User: The target is the bacterial fatty acid synthesis enzyme FabZ (3-hydroxyacyl-[acyl-carrier-protein] dehydratase), and the binder is a 93-residue minibinder.

Target: MNLEEIKRILPHRYPMLLIDKVLELDPGNYCKAIKNVTANEQVFQGHFPQMAVMPGVMIVEAMAQVGGIVIHSVTPEGVVKQSLVFFAGIEKSRFRYPVVPGDQVVLTTTAKANRQSLWVLEGKAHVEGKLVAQAEIKLMLQPVFAENSTDV

Starting design: SKEKRKLIREAVDDAEKIVDRIEKKGYKDLAKVAKKELKKIRKKLDDPGKEISFSEWILIALIIELGAMLFGSEDILNLFYYYVAKVEPLFNQ

How does it sit?

Reply: Every structure and binding outcome here is a computed prediction, not a measurement. The binder's second helix lies against target F86, A88 and M140. Its third runs past target V57, F87 and I90, and its fourth covers target P15, M16 and residues from Q42 to M58. Each variant makes substitutions in the incumbent, the best binder so far.

User: Binder E88, in helix 4, rests on target P55 and hydrogen-bonds to the backbone of G56 and V57. Say what E88→L does to the interaction.

Reply: It is predicted to loosen it greatly, and no reliable bound arrangement emerges. Leucine cannot accept hydrogen bonds, so it probably leaves that target backbone without a partner. The starting design stays.

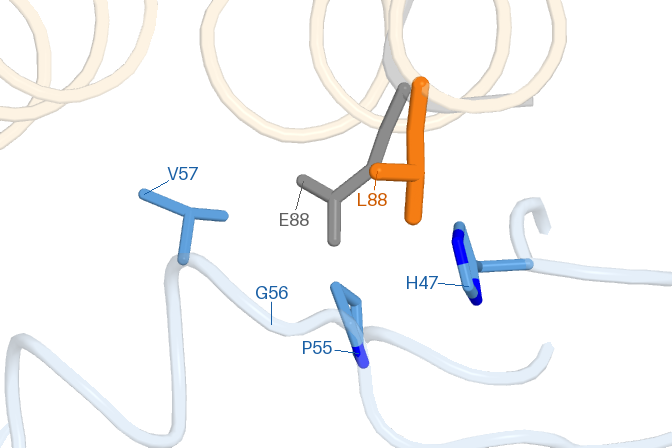
E88→L near target H47, P55, G56 and V57, with the old side chain gray, the new orange and target residues blue. In every panel, a dashed line is a polar contact in that particular model; the description keeps to bonds found in a majority of the models.

User: Binder G72 sits in a loop, with no lasting target contact. Does G72→L improve complementarity?

Reply: No, predicted binding is essentially unchanged. Leucine finds no steady partner either, which probably explains why the incumbent stands.

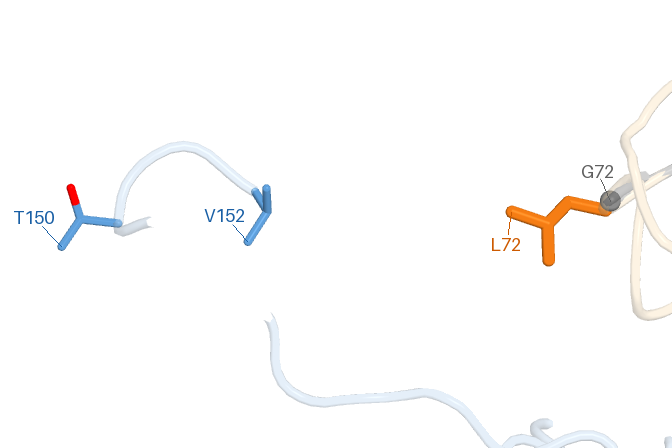
G72→L with target T150 and V152.

User: In helix 2, binder A34 touches target F86 and E37 grazes A88, while binder E88 holds the G56–V57 backbone. Would you expect A34→F, E37→Y and E88→N to help engagement?

Reply: No, they should hinder it severely, and they are dropped. F34 still meets target F86, Y37 has no stable contact, and N88 only brushes target H47, P55, G56 and V57. Asparagine is probably too short to replace glutamate's hydrogen bonds, though the other substitutions may contribute.

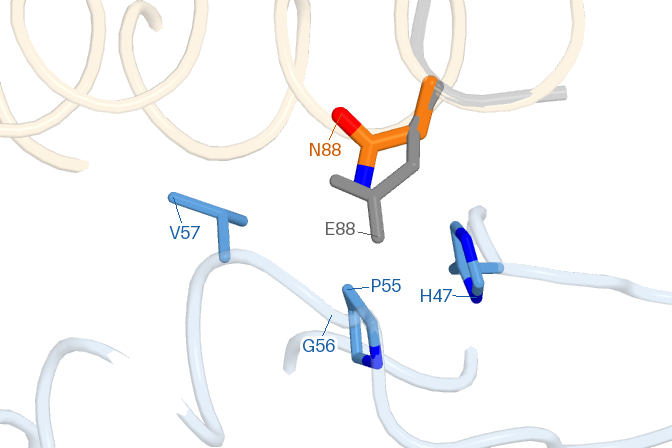
E88→N with target H47, P55, G56 and V57.

User: Binder E37 skims target A88, and L70, in helix 3, skims target L84. What do E37→Q and L70→I do to affinity?

Reply: They raise predicted affinity, making this the incumbent. Q37 hydrogen-bonds to the backbone of target A88, and I70 packs against target L84. An amide can donate a hydrogen bond where a carboxylate cannot, and isoleucine's branching may fit better, but their contributions cannot be separated.

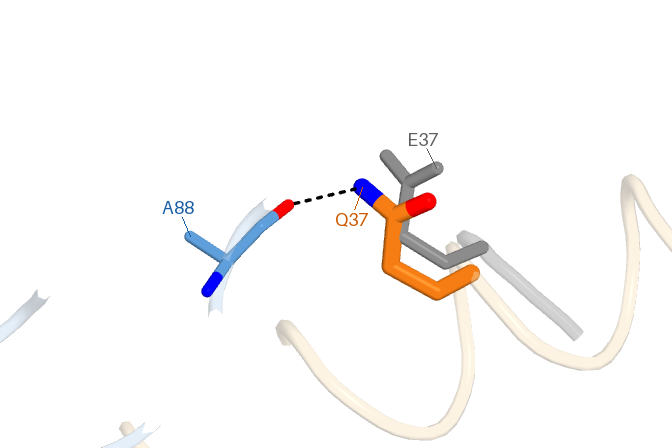
E37→Q with target A88.

User: Binder S55, in helix 3, touches target I90 and hydrogen-bonds to S93. Does S55→D make the binder stickier?

Reply: Yes, it is predicted to be stickier, and D55 joins the incumbent. It keeps those contacts, reaches target E91 and adds hydrogen bonds to the backbone of K92 and S93. A longer polar side chain probably suits this target loop better than serine.

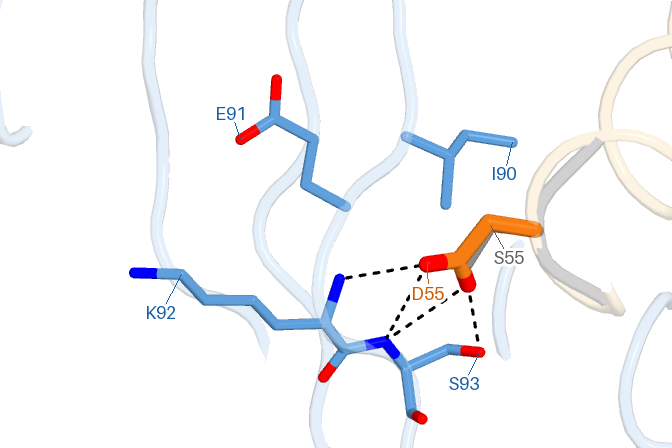
S55→D with target I90, E91, K92 and S93.

User: Binder Y27, in a loop, lies on target L84 and Q142, and binder V84, in helix 4, on target H47 and P55. Are Y27→Q and V84→L harmful or helpful?

Reply: Harmful to the modelled complex, so neither is kept. Q27 moves to target V144, hydrogen-bonding to its backbone, and binder L84 contacts target P55, V57 and M58. Losing the aromatic ring's packing or crowding helix 4 could each be responsible.

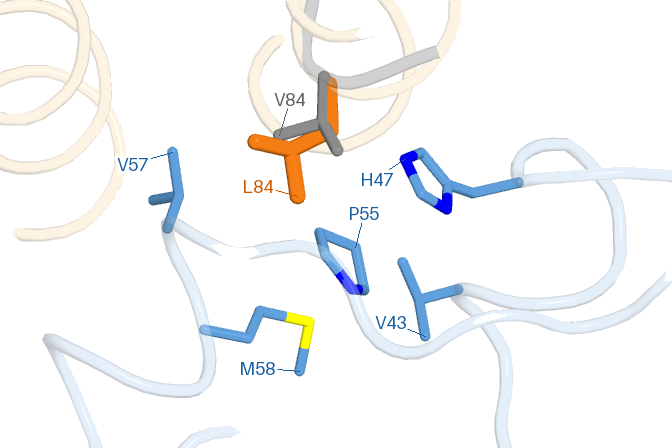
V84→L with target V43, H47, P55, V57 and M58.

User: Binder K25, in helix 1, hardly reaches target E147, and E65, in helix 3, sits against the like-charged target E61. Say what K25→Y and E65→W do to the interaction.

Reply: Nothing notable in the prediction, so the incumbent holds. Y25 only grazes target A146. W65 packs against target M16, L18, M58 and E61 and hydrogen-bonds to E61. That looks favorable, but contacts with target P11, A88 and Q142 disappear elsewhere, perhaps offsetting it.

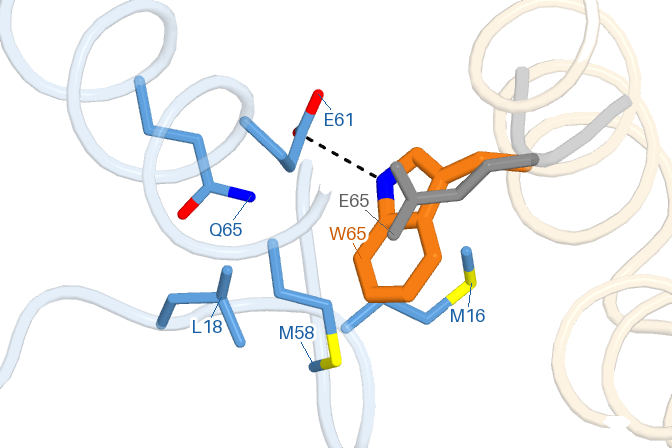
E65→W with target M16, L18, M58, E61 and Q65.

User: Binder I22, in helix 1, has no steady target contact, E65 faces target E61, and L66, in helix 3, brushes target L84 and F86. Do I22→M, E65→W and L66→Q improve complementarity?

Reply: Yes, predicted binding improves, and all three enter the incumbent. M22 stays off the interface. W65 lies against target M16 and M58 and hydrogen-bonds to E61, while Q66 packs on target F86 and F87 and hydrogen-bonds to the F87 backbone. Since W65 brought no gain alongside Y25, glutamine's pairing with the strand may matter, but no variant isolates it.

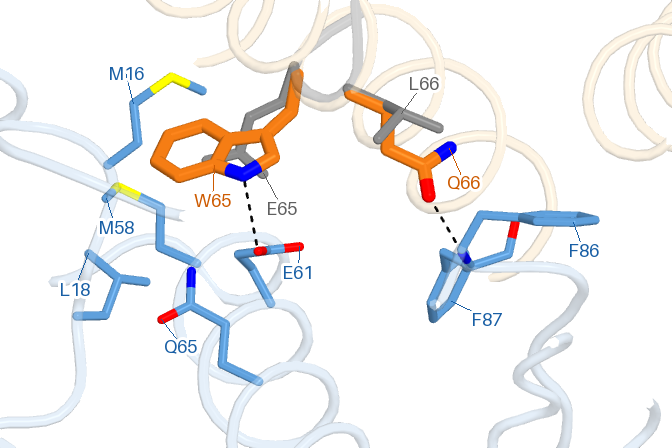
E65→W and L66→Q with target M16, L18, M58, E61, Q65, F86 and F87.

User: Binder R5, in helix 1, makes no lasting target contact, and W65 touches target M16, M58 and E61. Would you expect R5→K and W65→R to help engagement?

Reply: No, predicted engagement seems unaffected, and the incumbent remains. K5 also finds no partner. R65 forms a salt bridge with target E61 and a hydrogen bond to the M16 backbone, while binder Q66 loses its bond to target F87. Charge pairing may make up for what is lost.

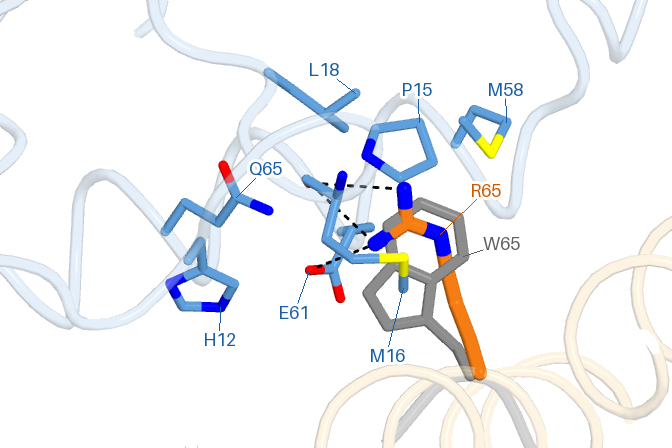
W65→R with target H12, P15, M16, L18, M58, E61 and Q65.

User: In helix 3, binder I58 contacts target V57, V60, I90 and F95, and L62 contacts target V57, E61 and F87. Binder Y81, in helix 4, covers target Q42 and V43. What do I58→L, L62→H and Y81→I do to affinity?

Reply: They lower predicted affinity and are discarded. L58 loses target V60, and H62 hydrogen-bonds to target E61 but leaves V57. I81 keeps tyrosine's partners. Poorer packing on the hydrophobic patch is a plausible cause, though no single substitution can be blamed.

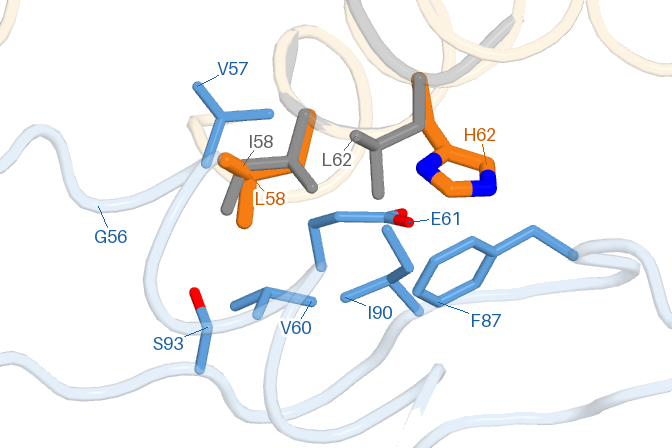
I58→L and L62→H with target G56, V57, V60, E61, F87, I90 and S93.

User: Binder Y27 touches target L84, Q142 and V144. Early in helix 2, D29 rests on target F86 and Q142, and L30 on F86, with its backbone hydrogen-bonded to Q142. Do Y27→G, D29→G and L30→P make the binder stickier?

Reply: No, it is modelled as less sticky, so the incumbent stays. The glycines hardly contact the target, and P30 touches target F86 and Q142 without the hydrogen bond. Glycine offers no side chain and proline no backbone NH, which probably weakens the hold on these strands.

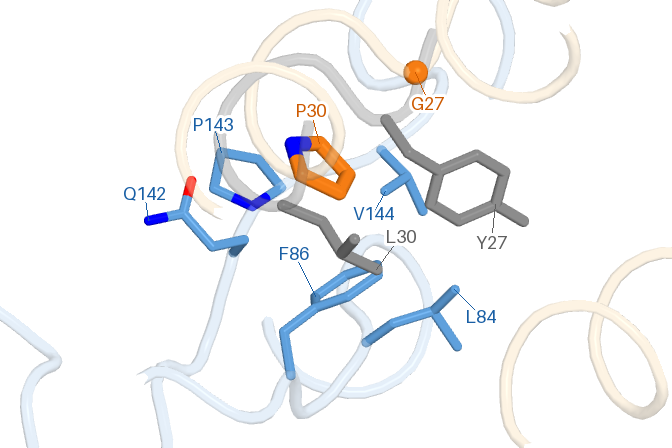
L30→P and Y27→G with target L84, F86, Q142, P143 and V144.

User: Binder K28, in helix 2, grazes target Q142, and L62 sits against target V57, E61 and F87. Are K28→E and L62→Q harmful or helpful?

Reply: Neither; they are predicted to be roughly neutral and are not kept. E28 remains peripheral. Q62 retains leucine's partners and hydrogen-bonds to the backbone of target V57, suggesting that this site tolerates polarity when packing survives.

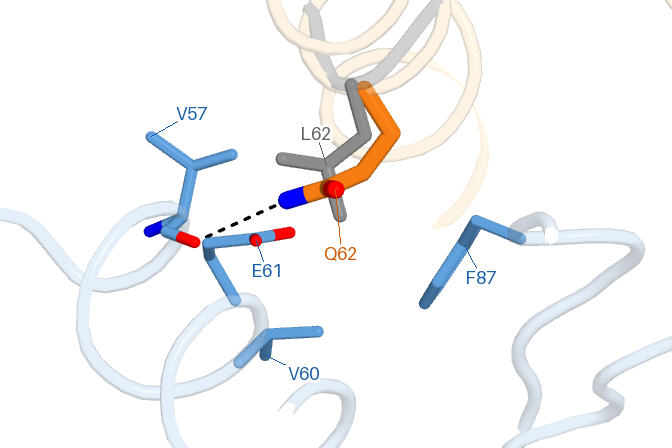
L62→Q with target V57, V60, E61 and F87.

User: Binder L30 meets target F86 and Q142, I58 meets target V57, V60, I90 and F95, and L62 meets target V57, E61 and F87. Say what L30→V, I58→Y and L62→R do to the interaction.

Reply: They loosen the predicted interaction sharply, so the incumbent stands. V30 keeps leucine's contacts and adds target M140. Y58 trades target V60 for G56, and R62 forms a salt bridge with target E61 but loses V57. These larger side chains may crowd the patch, and binder helix 2 also loses contacts with target F86 and A88.

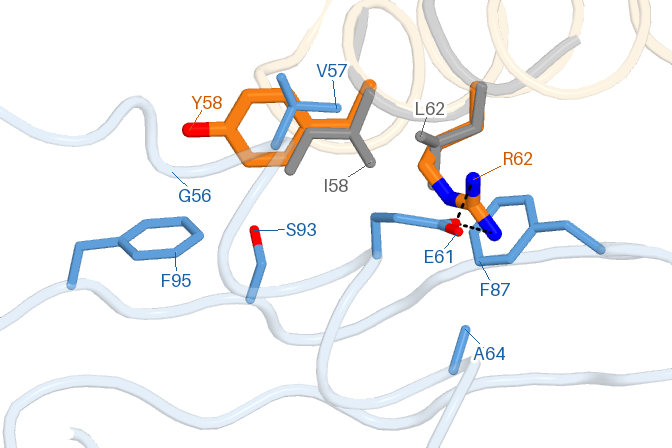
I58→Y and L62→R with target G56, V57, E61, A64, F87, S93 and F95.

User: In helix 3, binder F54 rests on target F95, and I70 on target L84. Do F54→Y and I70→V improve complementarity?

Reply: No, computed binding is about the same, and neither is adopted. Y54 preserves the aromatic contact, while the shorter V70 only skims target L84. Binder E88 loses its hydrogen bonds to the target backbone, so the contacts do not readily explain the tie.

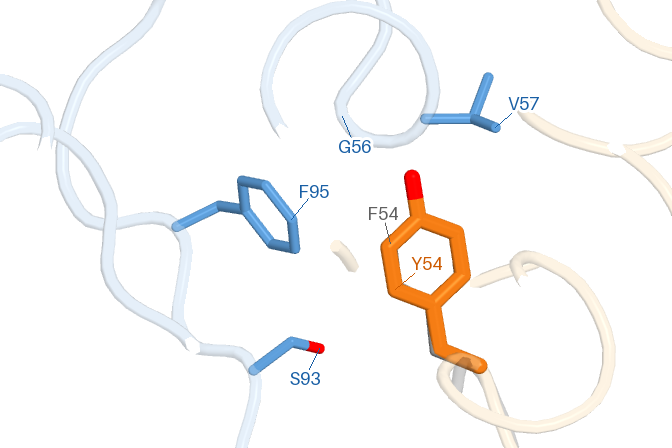
F54→Y with target G56, V57, S93 and F95.

User: Binder D55 touches target I90 and E91 and hydrogen-bonds to S93 and the K92–S93 backbone. Would you expect D55→N to help engagement?

Reply: No, engagement looks unaffected in the prediction, and D55 stays. N55 keeps target I90 and the S93 side-chain bond but loses the backbone bonds, while binder I58 and L59 gain contacts. Size and polarity may matter more here than charge.

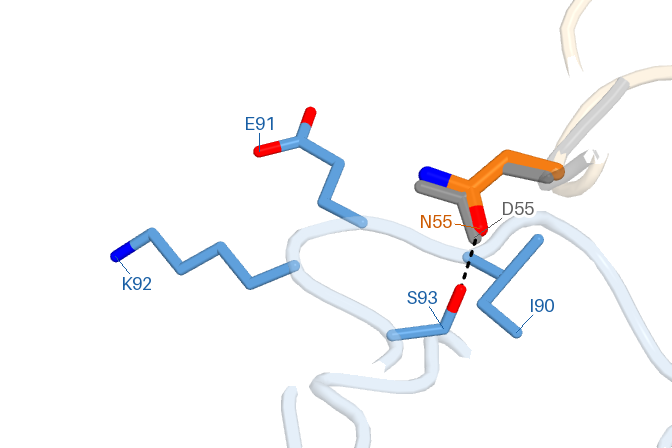
D55→N with target I90, E91, K92 and S93.

User: Binder K25 now has no steady target partner. What does K25→R do to affinity?

Reply: Nothing meaningful; predicted affinity holds, as does the incumbent. Arginine keeps the charge and likewise finds no lasting contact.

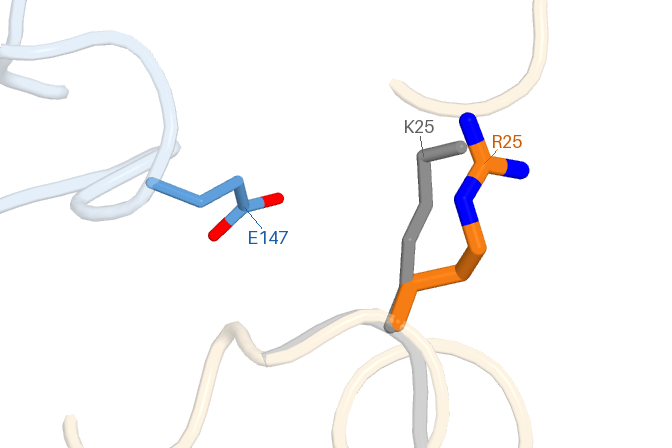
K25→R with target E147.

User: Binder K25 is unengaged, L62 contacts target V57, E61 and F87, and V84 contacts target H47, P55 and V57. Do K25→I, L62→M and V84→T make the binder stickier?

Reply: No, it is predicted to be about equally sticky, so none is carried forward. The I25 backbone hydrogen-bonds to target N148, M62 keeps leucine's partners, and T84 retains only target P55. Methionine and threonine roughly match the sizes they replace, which may explain the tolerance.

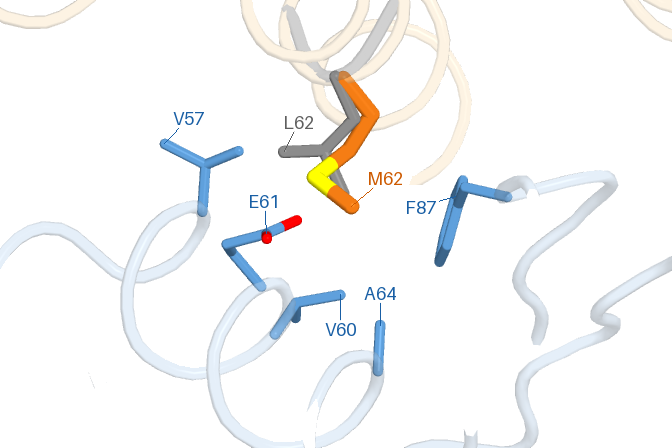
L62→M with target V57, V60, E61, A64 and F87.

User: Which design is best overall?

Reply: The one carrying I22→M, E37→Q, S55→D, E65→W, L66→Q and L70→I. It is predicted to bind far better than the start, with a confidently modelled interface.

Final design: SKEKRKLIREAVDDAEKIVDRMEKKGYKDLAKVAKKQLKKIRKKLDDPGKEISFDEWILIALIIWQGAMIFGSEDILNLFYYYVAKVEPLFNQ

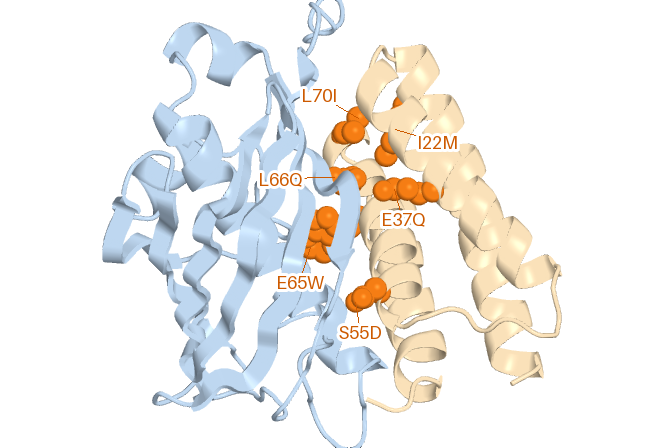
The final complex, with the target pale blue, the binder pale orange and side chains differing from the start as orange spheres.

User: What does this target want from a binder?

Reply: The predictions favor hydrophobic packing flanked by polar side chains that reach the target's backbone. In the binder, they favor glutamate at 88 for target G56 and V57, and aspartate or asparagine at 55 for the loop around target S93. Glutamines at 37 and 66, facing target A88 and F87, and isoleucine at 70, against target L84, belong to improved variants, though none is tested alone. Tryptophan or arginine at 65 suits target M16 and E61.

For packing, the predictions favor keeping binder Y27 and L30 on the target strands, I58 in the hydrophobic patch, leucine, methionine or glutamine at 62, and a valine-sized residue at 84. They disfavor leucine or asparagine at 88, combinations that reshape 58 and 62 together, and stripping the 27–30 segment down to glycine and proline. Substitutions at binder 5, 25 and 72 appear to offer little.